The target is an AraC/XylS-type helix-turn-helix domain protein from Chitinophagaceae. Its binding site is a leucine-rich helical surface, bordered by polar side chains and a loop near the N-terminus.

Target sequence: MTNHNHYTLYVLQAVELVKQQIETDPFKHRMCKELLELITPVNRKILEKAFKELYGYRIKAYQVKQRLAFSKNYLQEGMPVKRVAAKCYYRSQSAYCTAFKKEFGLTPTEWIRIIIQRTPPMLN

Starting minibinder, 65 residues: QDAEEKFKRQLNEFYKKYKHKSREEKEKALNEFFERLRESGEPSSEMISEFARFAVSFLQSERQQ

Co-folded model of the target and the binder:
Amino acid sequence: MTNHNHYTLYVLQAVELVKQQIETDPFKHRMCKELLELITPVNRKILEKAFKELYGYRIKAYQVKQRLAFSKNYLQEGMPVKRVAAKCYYRSQSAYCTAFKKEFGLTPTEWIRIIIQRTPPMLN
Amino acid sequence: QDAEEKFKRQLNEFYKKYKHKSREEKEKALNEFFERLRESGEPSSEMISEFARFAVSFLQSERQQ
């Protein structure tokens, strides 16, 4: 049985604060470790277990997910894909494109082309 | 659905009752609410996460004074 519905309120608050910080600025801390050490003294093993039970992700995976989602804004602004990859802390454009496709079902280039083809305030 | 609506109503009633209390009173009341929630029927992960979000916001609003 992996469910632990008996977490203290203190642990739940810490986990929610971590989630909110990642959602507010997923690029602020390159290392997940830095974020956790600044927010709470709660043991990381406890945080990871509670975070996964409540939100379905390991904390680092959620950070990556939020970075990929926010990266769409940079793509829409016309930032070159290579620079967006670097901003998301990927070692290469290829690594970023692979992660982006895994998350959204299409590459950044494909996604950009869809956005460019849409006419502003036109509805179907 | 009825359980979720009841839970949200209980949170709203909690907010109205305790919004002007001291931080210590708010924390004590939050802990009591959470214990009752856990004991009443094993809340879903979704209800627990909603409560956590409420608790963070509720305590932060006092600190903005």

At the outset, binder helix 2 sets Asn31 against target Leu9 and Phe34 against target Thr8, Leu9 and Leu12, while its Arg38 hydrogen-bonds to the loop. From helix 3, Ile48, Phe51, Ala52, Arg53 and Val56 cover a stretch that includes target Leu9, Leu12, Gln13, Glu16, Leu17 and Leu54. All structures here are predicted, and every verdict on binding is computed from them rather than measured.

## Round 1

What do I48M and A52T do to the starting design?

The variant underperforms in silico and is set aside. Binder Ile48 originally rests on target Asn5, Leu12 and Leu54, and binder Ala52 on Leu12, but the variant cannot be placed reliably. A branched threonine may crowd the alanine's spot, or methionine may fit less well; the pairing leaves this open.

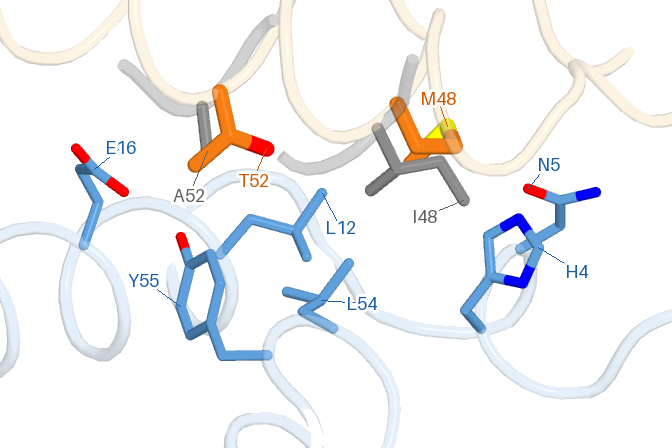
I48M and A52T near target Asn5, Leu12 and Leu54, with old side chains in gray, new ones in orange and target residues in blue. In every panel, a dashed line is a polar contact in that particular model; only those that persist from model to model count as bonds in the text.

## Round 2

How does N31L fare on its own?

The predicted effect is negative, so the starting design stays. Binder Asn31 lies against target Leu9, seemingly a good neighbor for another leucine, yet the swap leaves no dependable binding arrangement. The contacts do not explain why.

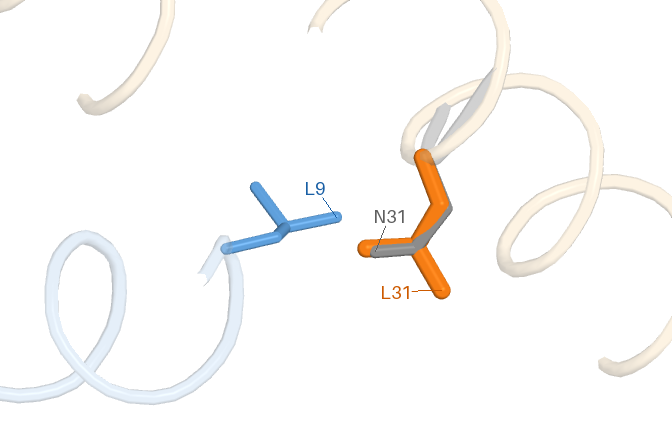
N31L beside target Leu9, with the variant laid onto the earlier design's pose.

## Round 3

What follows from combining R38Y with I48L?

This pair comes out far ahead in the prediction, and both swaps carry forward. Binder Arg38 hydrogen-bonds to the backbone of target Asn5, His6 and Tyr7, whereas Tyr38 leans on His6. Binder Leu48 keeps only target Leu54 among isoleucine's partners. Elsewhere, binder Phe34 gains target Tyr7, and binder Ser49 gains target Leu54. An aromatic ring may suit the loop, and leucine generally favors helices more than isoleucine does, but neither swap can be credited alone.

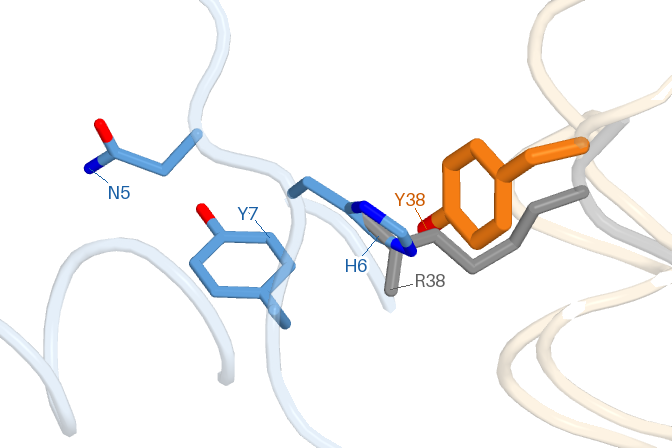
R38Y with target Asn5, His6 and Tyr7.

## Round 4

How do A55F and Q60M compare with the best design so far?

They underperform by a wide margin in silico and are dropped. Binder Ala55 only grazes target Leu9 and Gln13, while Phe55 presses on both. Binder Met60 loses glutamine's faint touch on target Leu17, and binder Phe34 loses target Tyr7. The added bulk may shift the binder, although the swap at 60 could also contribute.

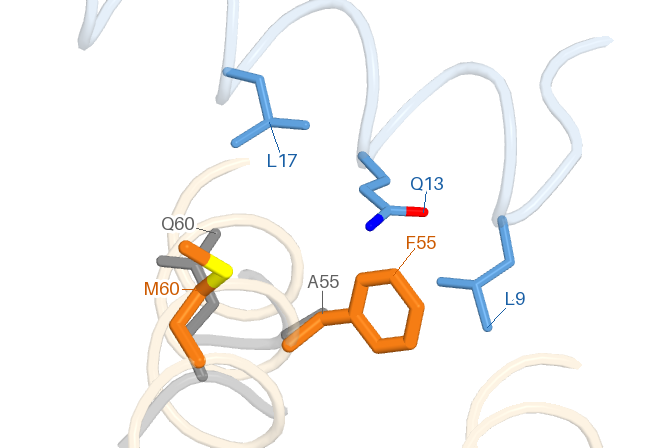
A55F and Q60M near target Leu9, Gln13 and Leu17.

## Round 5

What happens with F34M and V56R?

The predicted effect is strongly negative, and neither is kept. Binder Phe34 spans target Tyr7, Thr8, Leu9 and Leu12, and binder Val56 sits among target Gln13, Glu16 and Leu17. After the swaps, the binder's position is uncertain. Arginine could in principle pair with that glutamate, but disturbing two nonpolar contact points plausibly costs more.

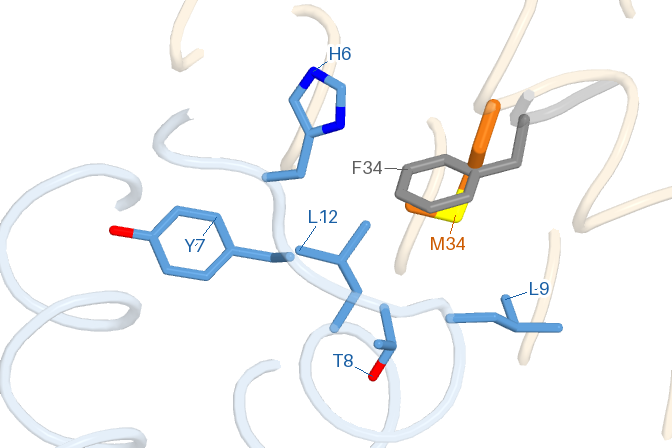
F34M with target Tyr7, Thr8, Leu9 and Leu12.

## Round 6

Where do F34K and L48Q leave the design?

It falls far behind in the prediction, and the pair is discarded. Binder Phe34 covers target Leu9 and Leu12, and binder Leu48 covers target Leu54; their replacements yield no convincing complex. Charged and polar groups are costly to bury against leucines, which is a likely reason.

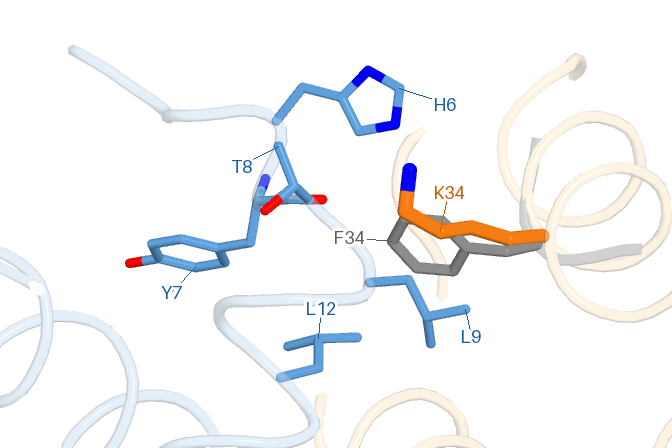
F34K near target Tyr7, Thr8, Leu9 and Leu12, overlaid on the earlier design's pose.

## Round 7

What is the effect of R53L with L59F?

The prediction is about level, so the best design so far stands. Binder residue 53 contacts target Glu16 as either arginine or leucine, and the swap removes a positive charge near target Lys19. Binder residue 59 only brushes target Gln13 in both forms, while binder Ala55 settles against that glutamine. These two positions appear tolerant, at least of this pair.

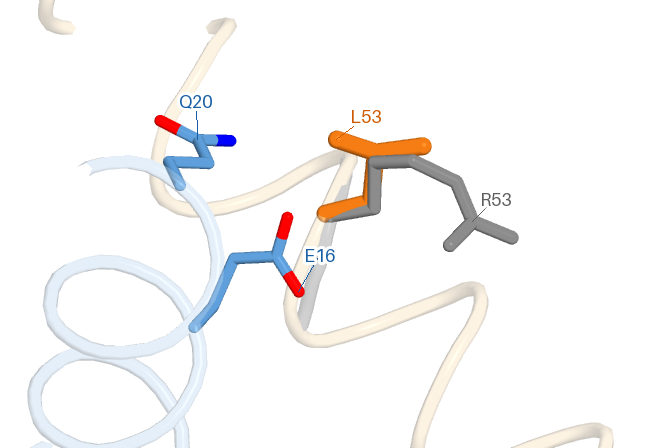
R53L with target Glu16 and Gln20.

## Round 8

How does the design respond to F51L and A52N?

It underperforms heavily in silico, and both swaps are abandoned. Beforehand, binder Phe51 meets target Leu9 and binder Ala52 meets target Leu12; afterward, no placement is trustworthy. As in round 1, a larger, more polar residue at 52 may fit poorly, though losing the ring at 51 could matter as much.

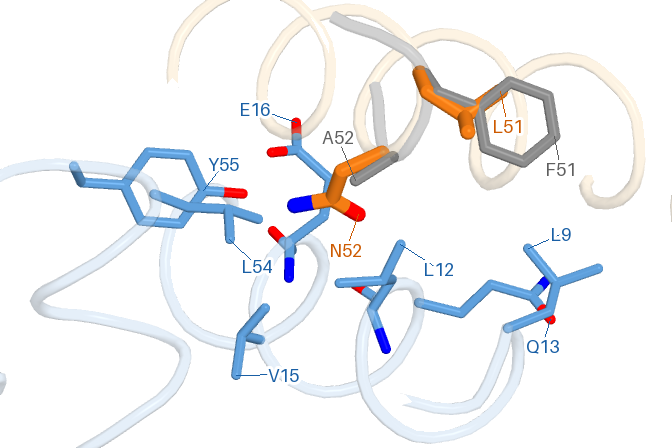
F51L and A52N near target Leu9, Leu12 and Glu16, superimposed on the earlier design's pose.

## Round 9

What comes of L48M together with A55D?

The variant comes out far behind in the prediction and is not retained. Binder Leu48 rests on target Leu54, and binder Ala55 lies just within reach of target Leu9 and Gln13. The new contacts cannot be assigned with confidence. A carboxylate beside Leu9 may be unfavorable, and methionine may be a poor substitute at 48.

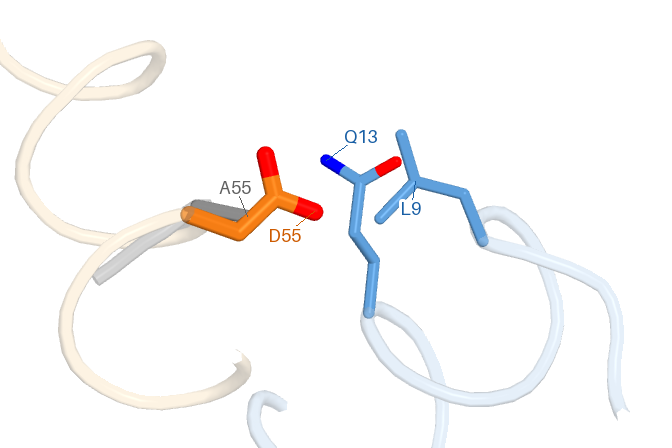
A55D with target Leu9 and Gln13, laid onto the earlier design's pose.

## Round 10

And if those positions receive L48F and A55G?

The predicted effect is sharply negative, so binder Leu48 and Ala55 remain. Their contacts give way to an unresolved arrangement. Phenylalanine may be too bulky beside target Leu54, and glycine tends to loosen a helix, so either could be responsible.

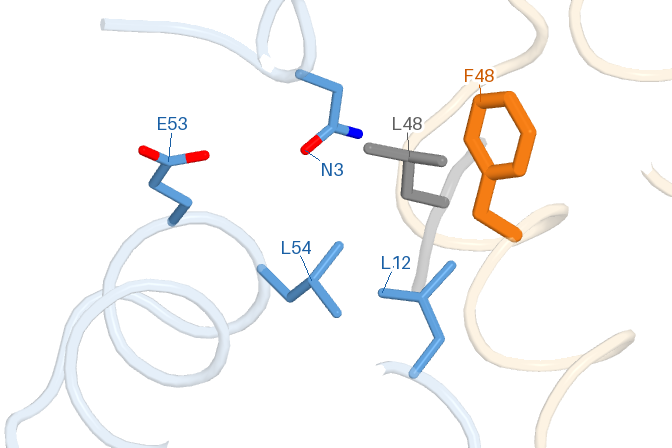
L48F among target Leu12, Glu53 and Leu54.

## Round 11

What does L48A do by itself?

It greatly underperforms in silico, and leucine stays. Trimming the binder side chain that reaches target Leu54 is enough to leave the complex in doubt. This single swap suggests that position 48 needs nonpolar bulk. Shape may count too, given the methionine and phenylalanine variants, although each carries a second swap.

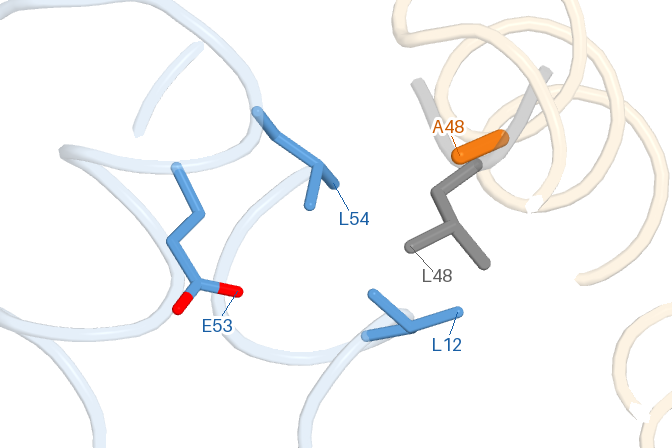
L48A with target Leu12, Glu53 and Leu54.

## Round 12

How do N31D and V56I fare together?

They roughly tie with the best design so far in silico and are not adopted. Binder residue 31 skims target Leu9 either way, and binder Ile56 preserves valine's contacts with target Gln13, Glu16 and Leu17. Binder Leu48 shifts from target Leu54 to Leu12, and binder Ala55 gains target Gln13. Position 56 seems to accommodate a slightly larger branched side chain.

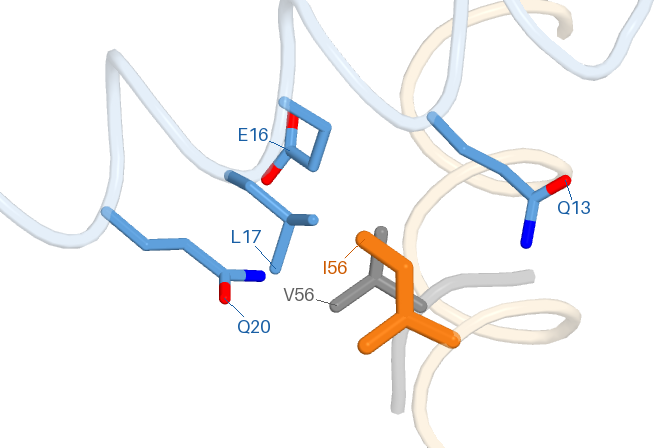
V56I beside target Gln13, Glu16 and Leu17.

## Round 13

What happens when two serines change, through S45F and S49A?

The predicted effect is positive, and both swaps join the best design so far. Binder Ser45 hardly reaches target Glu53 and Leu54, whereas Phe45 lies against Glu53. Binder Ala49 keeps serine's partners, target Leu54 and Tyr55. The ring may add useful surface along the glutamate's methylene groups, and alanine may steady the helix, but this round cannot separate the two.

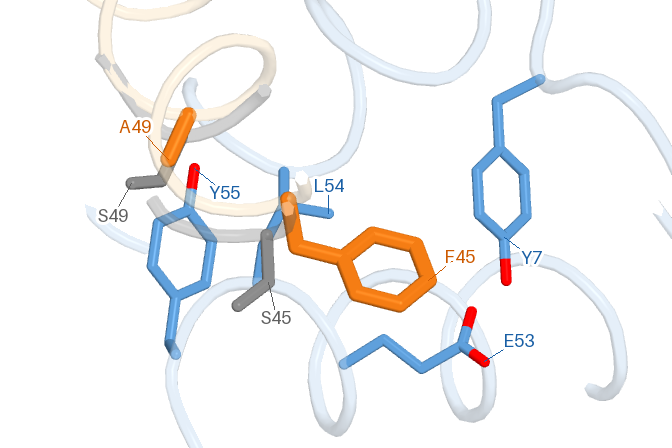
S45F and S49A with target Glu53, Leu54 and Tyr55.

## Round 14

What does exchanging isomers, L30I, do?

The design comes out far behind in the prediction, so binder Leu30 is kept. Leucine only grazes target Leu9, while isoleucine makes fuller contact, so the contacts do not account for the drop. Branching next to the backbone might strain helix 2 or alter how the binder's helices fit together.

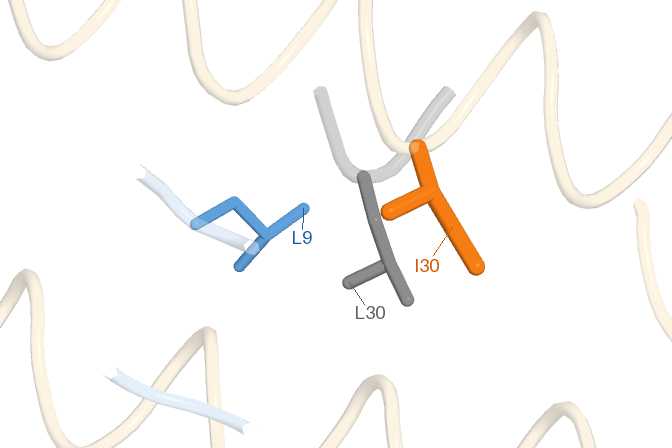
L30I beside target Leu9.

## Round 15

How does the single swap F34L turn out?

It outperforms the best design so far in silico and carries forward. Binder Leu34 gives up target Tyr7 but retains Thr8, Leu9 and Leu12. Meanwhile, binder Leu30 closes on target Leu9, binder Phe51 reaches target Leu12, and binder Tyr38 hydrogen-bonds to the backbone of target Tyr7. A compact nonpolar residue may let its neighbors seat more closely. Methionine in round 5 is also nonpolar, but it is more flexible and comes paired with V56R.

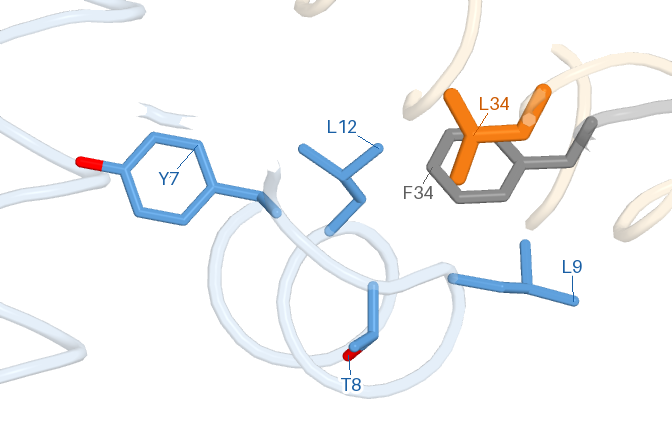
F34L with target Tyr7, Thr8, Leu9 and Leu12.

## Round 16

What results from E27L and A49S?

The predicted effect is about neutral, and neither swap is taken up. Binder Leu27 lightly touches target Leu9, as glutamate does, and also brushes Gln13. Binder residue 49 meets target Leu54 and Tyr55 as alanine or serine. This hints that Phe45 matters more in round 13, although E27L could mask a cost of restoring serine.

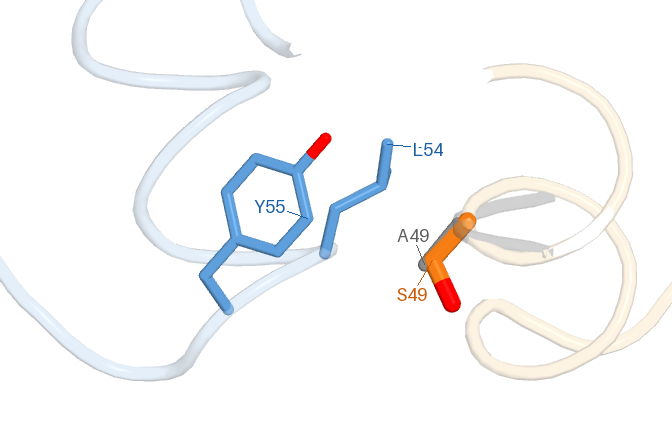
A49S beside target Leu54 and Tyr55.

## What the target wants

The overall best is the design from round 15, carrying F34L, R38Y, S45F, I48L and S49A. It far outperforms the start in silico, and its interface is predicted with confidence.

Final sequence: QDAEEKFKRQLNEFYKKYKHKSREEKEKALNEFLERLYESGEPSFEMLAEFARFAVSFLQSERQQ

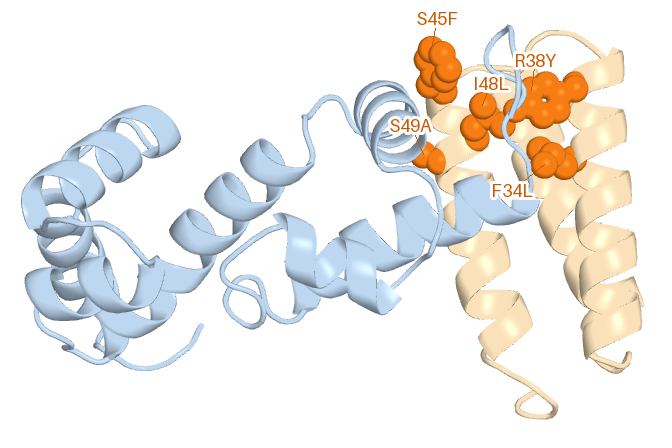
The whole final complex, with the target pale blue, the binder pale orange and side chains that differ from the start as orange spheres.

The predictions favor a closely fitted nonpolar cover over target Leu9, Leu12 and Leu54. Binder Leu34 and Leu48 have the clearest support, with Leu30, Asn31, Phe51 and a small Ala52 completing the cover. Around it, the favored design places aromatic Tyr38 at the target's His6 and Tyr7, Phe45 at the target's Glu53 and Leu54, and a small residue at 49 by the target's Tyr55. Valine or isoleucine appears to suit binder position 56, facing target Gln13, Glu16 and Leu17.

In the binder, the predictions disfavor alanine at 48, isoleucine at 30 and leucine at 31. Paired swaps argue, less directly, against charged or polar residues at 34, 48, 52 and 56, and against replacing Ala55 with phenylalanine, aspartate or glycine. Overall, they favor side chains of fitting size and shape over simply adding hydrophobic surface.